# Mutating a minibinder against a bacterial transcriptional regulator

A tyrosine lies on one strand of this target, in a patch of oily side chains that it shares with a nearby helix. The target is a bacterial transcriptional regulator, or possibly one domain of it, and the binder was a helical protein of 84 residues. All structures and outcomes here were computed, so they are predictions of binding and not measurements.

Target sequence: MDAVLIAKERTSLSEDAFYEIVVWQVPSPVPGSGHRFKYRLALVVRGECVLRYDNERGKGDHRHIGEREEPFAFTTLEALLTAFERDMERMLA

Starting binder: NLEGLSPEEKQKVRRKEAFKVFKLAFKEIYEMAEEWGVSEDEEADMLAEGLKLLSQLLRAGVPGEEALRKMKEKIEANYKAAQQ

At the start, the binder's first helix lay against the target's helix and that oily patch. Its second helix reached the target's strands and loop residue R36. In each step, a script mutated the working design, meaning the best one so far, and the variant was compared with it.

## Step 1: K12N + F26M + E40Y

Binder F26 rested against target L77 and L81, and binder E40 formed a salt bridge with target R36. Binder K12 had no steady partner. Predicted binding deteriorated sharply after the three mutations.

The model could not place the variant reliably, so there were no new contacts to read. Losing the charge opposite R36 may have contributed, but no single mutation could be blamed. The starting binder remained the working design.

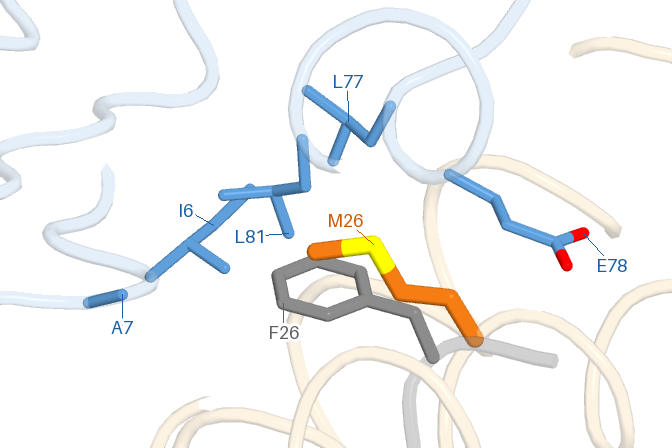
F26M with target L77, E78 and L81, showing the old side chain in gray, the new one in orange and target residues in blue. Only one of the repeated predictions is pictured each time, with dashes for its possible hydrogen bonds; only those that persist from model to model count as bonds in the text.

## Step 2: K23R + A44F

On the first helix, binder K23 lay along target E78, L81 and T82 and paired with E85. On the second, binder A44 touched target Q25. Per the model, this pair probably impaired recognition of the target severely, and it was dropped.

Again no trustworthy pose emerged. Arginine preserves lysine's charge, whereas phenylalanine needs far more room than alanine, making A44F the likelier culprit.

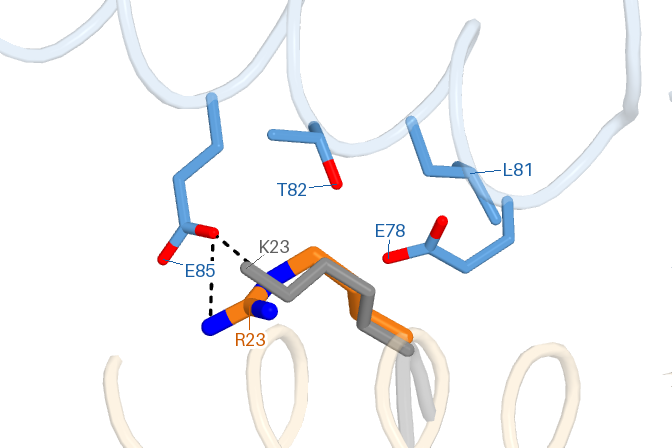
K23R with target E78, L81, T82 and E85.

## Step 3: F26V

This mutation shrank the binder's aromatic side chain beside target L77 and L81. Modelled binding moved upward, and the variant became the working design.

V26 kept both leucine contacts and also met target E78. A compact hydrophobic group may have let the helices settle together more comfortably. Because it came alone, F26V could be credited with the gain.

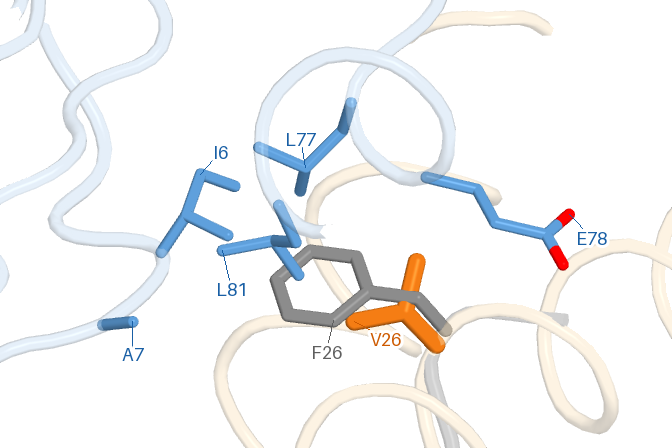
F26V with target I6, A7, L77, E78 and L81.

## Step 4: D45H + I75V

Binder D45, on the second helix, only grazed target V4, while I75, on the third, made no lasting target contact. Together the mutations raised predicted affinity, and both were carried forward.

H45 settled against V4, and binder K23 gained a hydrogen bond to target T82. V75 stayed out of the interface. A histidine ring plausibly suits a valine neighbor better than a carboxylate does, although the two mutations were never separated.

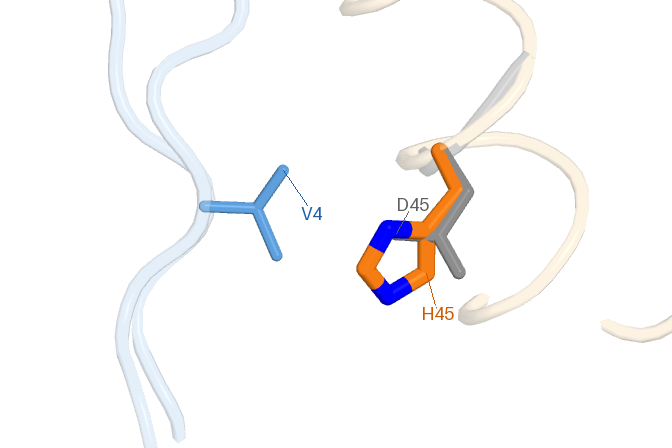
D45H with target V4.

## Step 5: F22Y + Y30E + A44V

In the working design, binder F22 touched target A7, Y30 touched target L77, and A44 touched target Q25. With these substitutions, binding was expected to be much poorer, so none was kept.

The model found no dependable arrangement for the complex. Enlarging position 44 and putting an acid beside a leucine were both plausible causes.

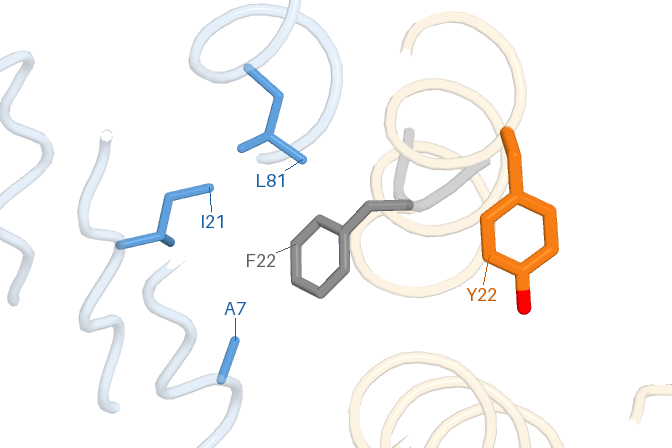
F22Y with target A7, I21 and L81, with the variant laid onto the earlier design's pose.

## Step 6: A18Q + F19Y + R59E

Binder F19 nestled among target Y19, I21, L81, F84, E85 and M88. Binder A18 brushed target Y19, and binder R59 formed a salt bridge with target E9. These mutations had little effect on predicted binding, and the working design stood.

The binder's new tyrosine kept the phenylalanine's contacts and added a hydrogen bond to the backbone of target L81. Q18 skimmed target T11, E59 lost E9, and binder Y30 reached target E78. Either gains and losses cancelled or each was small.

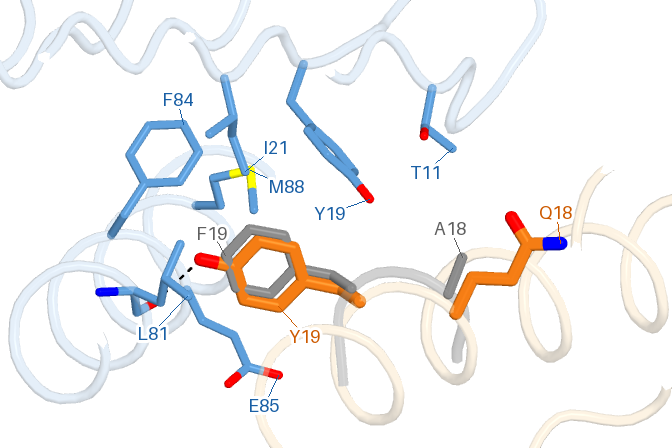
F19Y and A18Q with target T11, Y19, I21, L81, F84, E85 and M88.

## Step 7: R15K

Binder R15 made only glancing contact with target strand residues T11, S12 and L13. Predicted binding remained comparable after the exchange, which was not retained.

K15 leaned on T11, while binder K23 lost its hydrogen bond to target T82. Either long, basic side chain seemed acceptable here.

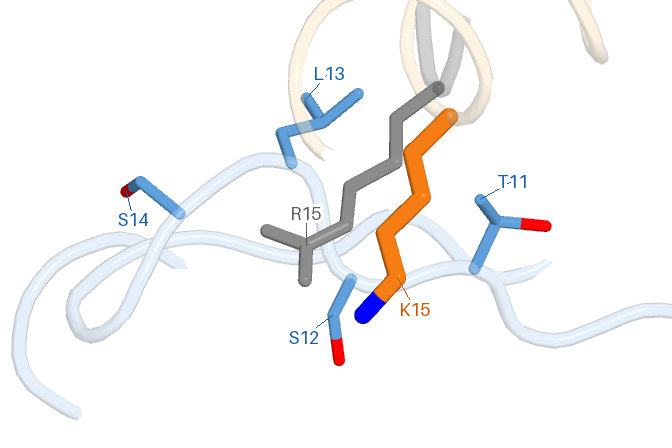
R15K with target T11, S12, L13 and S14.

## Step 8: K20A + K27I

Binder K20 formed salt bridges with target E85 and E89, and binder K27 lay against target E78. Per the model, replacing both lysines probably left recognition intact. The working design was unchanged.

A20 hardly reached E85, while I27 maintained the E78 contact. Salt bridges exposed to water often contribute little, which may explain why these could be spared.

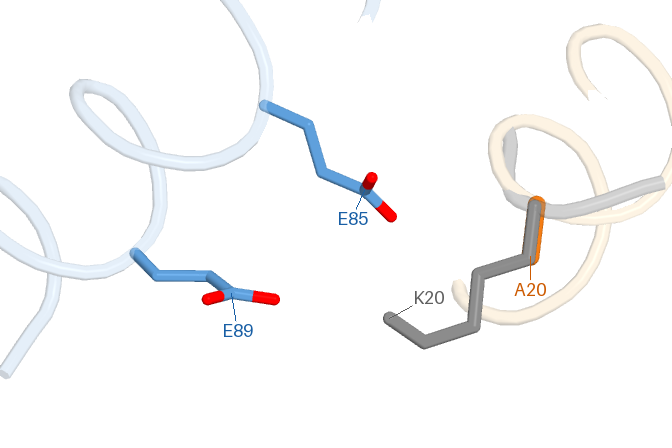
K20A with target E85 and E89.

## Step 9: E40K + A44N

Binder E40 paired with target R36 and made a backbone hydrogen bond to target Q25, the residue that binder A44 also touched. Modelled binding moved steeply downward, and the variant was discarded.

K40 had no steady contact, and the hydrogen bond from binder K23 to target T82 disappeared. N44 touched target Q25 and F37, while binder K16 and A48 met target L13 and I6, respectively. These additions did not compensate. Charge reversal near R36, crowding at position 44, or both may have shifted the binder.

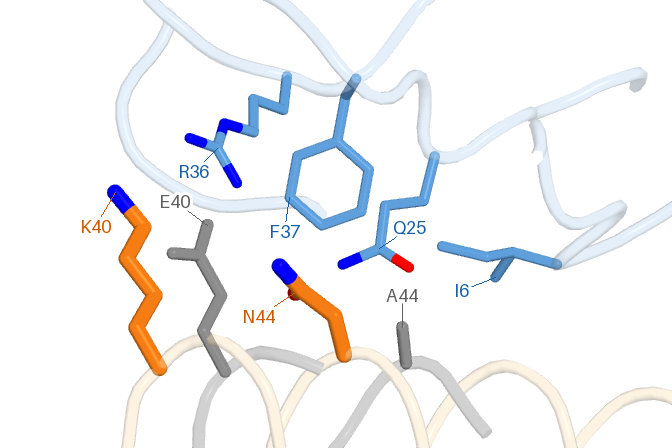
A44N and E40K with target I6, Q25, R36 and F37.

## Step 10: F22Y + K23R + L47F

Binder F22 touched target A7, and L47 touched target I6. Binder K23 lay along target L81, bonding to T82 and pairing with E85. The three mutations left predicted affinity about the same and were not adopted.

Y22 met target E9, R23 kept the E85 salt bridge, and F47 stayed against I6. Binder Y30 picked up target T76 and E78, while K20 lost its salt bridges. Since K23R and F22Y were tolerated here, suspicion for steps 2 and 5 fell more heavily on their companion mutations, which included position 44 both times.

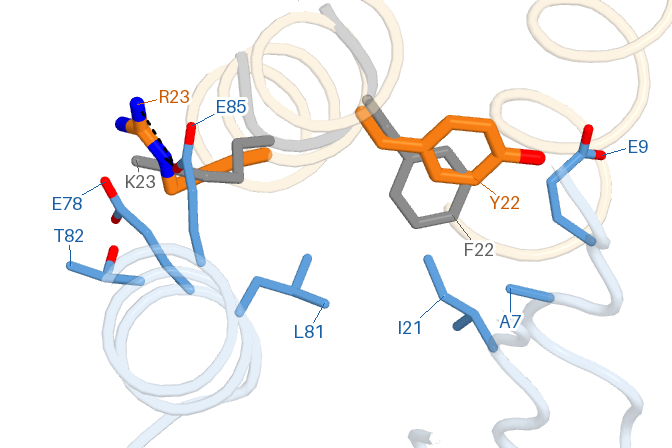
K23R and F22Y with target A7, E9, I21, E78, L81, T82 and E85.

## Step 11: K23L + R59Y

These mutations removed the binder charges that paired with target E85 and E9, respectively. Binding was expected to be comparable, so the working design stayed.

L23 still lay against target L81 and T82, but without the polar bonds. Y59 found no regular partner, and binder V26 lost target L77. Lysine, arginine and leucine all offer a hydrocarbon stretch, suggesting that packing mattered more than charge at position 23.

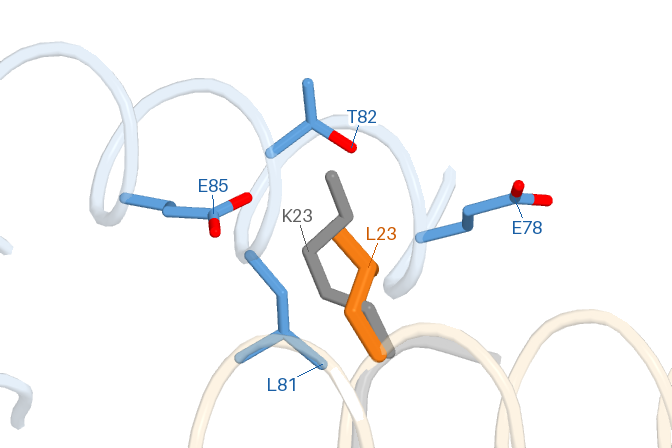
K23L with target E78, L81, T82 and E85.

## Step 12: Y30E + D41N + A44K

Binder Y30 touched target L77, D41 formed a salt bridge with target R36, and A44 sat against target Q25. In the model, these mutations greatly impaired binding, and they were set aside.

E30 hydrogen-bonded to the backbone of target L77 and E78, but N41 only skimmed target M1 and R36. K44 still touched Q25 and brought a positive charge close to R36. Several new contacts appeared elsewhere, while binder K23 and E40 lost their hydrogen bonds. Removing an acid and adding a base near the arginine was a likely source of the loss.

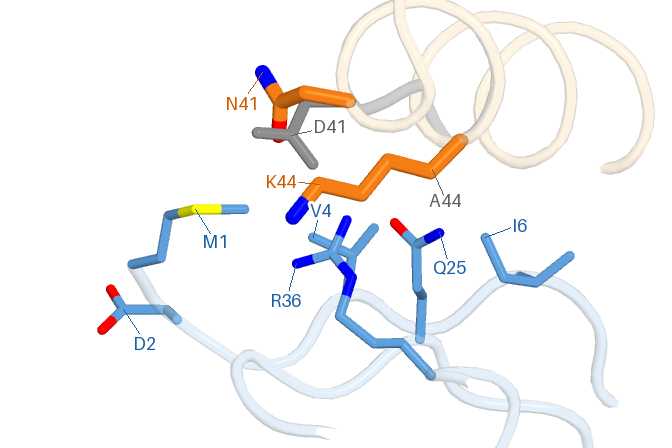
A44K and D41N with target M1, D2, V4, I6, Q25 and R36.

## Step 13: F19M + E40L

Binder F19 occupied the patch around target Y19, and binder E40 engaged target Q25 and R36. Predicted binding deteriorated greatly after this pair, which was not kept.

Binder M19 retained most of the patch but missed target M88. L40 preserved the backbone hydrogen bond to Q25 but could not form a salt bridge. Binder K20 also lost its salt bridges, and Y30 lost target L77. The missing ring, the missing acid, or both could have been responsible.

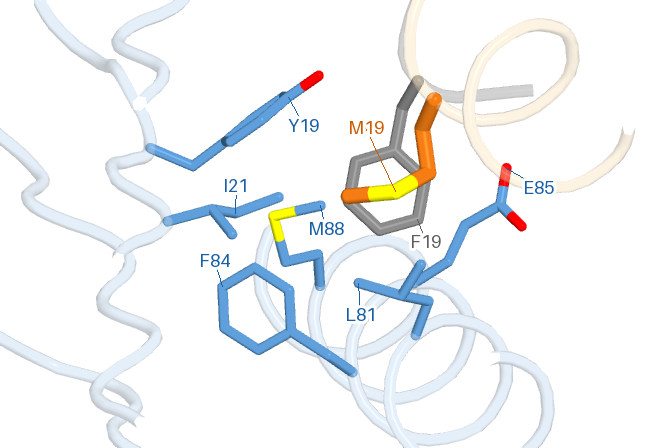
F19M with target Y19, I21, L81, F84, E85 and M88.

## Step 14: K27V + Y30F + L51F

Binder K27 and Y30 touched target E78 and L77, respectively, while L51 brushed target I6 and A7. Per the model, these mutations probably left recognition as it was, and the working design held.

V27 and F30 kept the same partners, and F51 made fuller contact with I6 and A7. These positions appeared to accept hydrophobic replacements without any net reward.

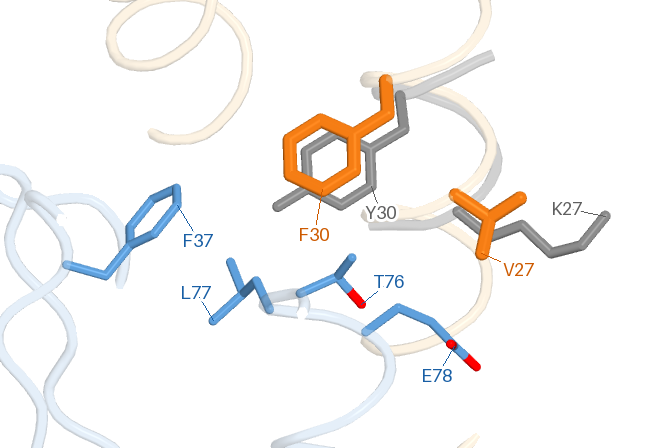
Y30F and K27V with target F37, T76, L77 and E78.

## Step 15: A44Q + L47T

On the second helix, binder A44 touched target Q25 and L47 touched target I6. Modelled binding moved far downward, and both mutations were dropped.

Q44 still met Q25, but T47 only grazed target I6 and L77. Binder A48 gained I6, while K20 lost its salt bridges and K23 its hydrogen bond. Extra bulk at position 44 may have displaced the helix, and threonine probably covered I6 less well than leucine or phenylalanine.

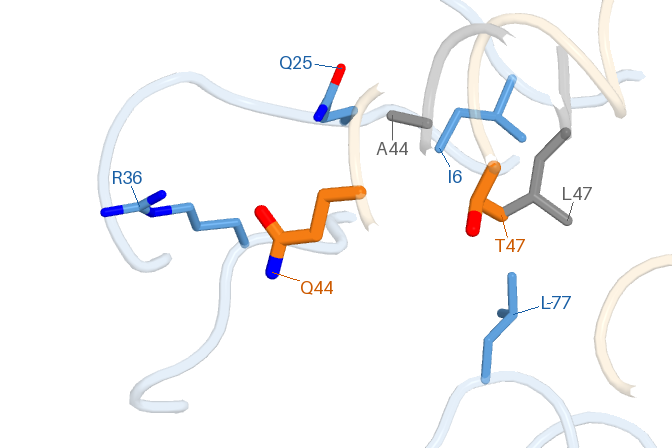
A44Q and L47T with target I6, Q25, R36 and L77.

## Step 16: R15K + Y30V + E49D

Binder R15 lightly touched target T11, S12 and L13, Y30 lay against target L77, and E49 had no steady partner. These mutations raised predicted affinity, and the variant became the working design.

K15 lay against S12 and L13 and hydrogen-bonded to the S12 backbone. Binder D41 gained a hydrogen bond to target Q25. Neither V30 nor D49 held a target contact, and V26 lost L77. R15K alone had made little difference, so the gain seemed to need at least one of its companions. A smaller residue at position 30 may have let the binder reseat, but the contacts did not settle this.

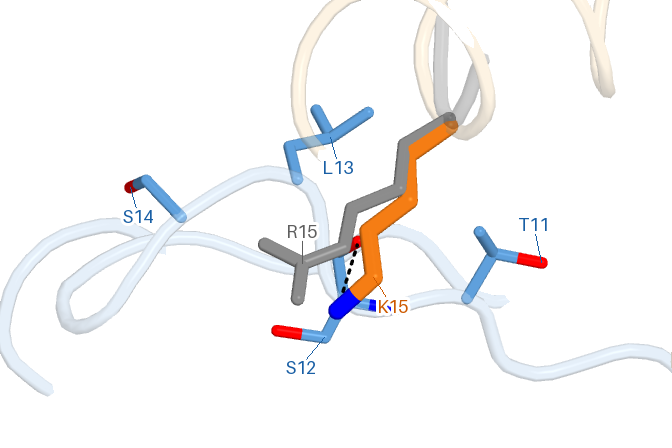
R15K with target T11, S12, L13 and S14.

## The resulting design

The best design overall carried R15K + F26V + Y30V + D45H + E49D + I75V. It was predicted to bind far better than the starting binder, with a confidently modelled interface.

Final binder: NLEGLSPEEKQKVRKKEAFKVFKLAVKEIVEMAEEWGVSEDEEAHMLADGLKLLSQLLRAGVPGEEALRKMKEKVEANYKAAQQ

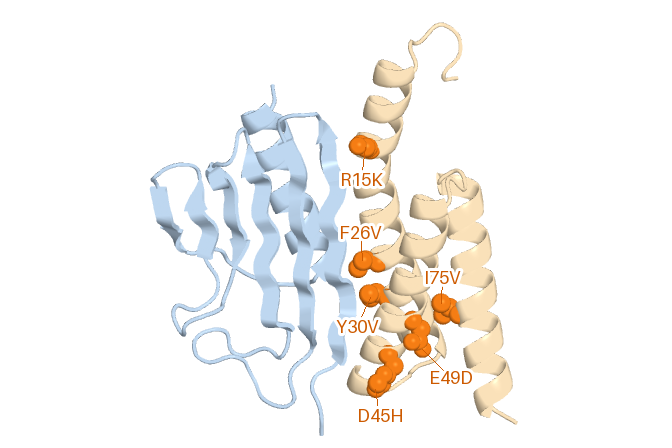
The whole final complex, with the target in pale blue, the binder in pale orange and side chains that differ from the start as orange spheres.

## What this target wants from a binder

On the binder's first helix, the predictions favored an aromatic ring at position 19, either phenylalanine or tyrosine, in the patch around target Y19, F84 and M88. Position 22 also accepted either ring. Beside target L81, they favored a compact valine at 26 and a side chain with a hydrocarbon stretch at 23. The charges at binder positions 20, 23, 27 and 59 appeared replaceable.

On the second helix, they favored acids at 40 and 41 facing target R36, alanine at 44 against Q25, and a sizable hydrophobic residue at 47 against I6. Histidine at 45, against target V4, belonged to an improved variant, as did lysine at 15 with valine at 30.

The predictions argued most consistently against enlarging binder A44 or removing the acids near target R36. Every variant that did either fared far worse in the model, although each carried other mutations too.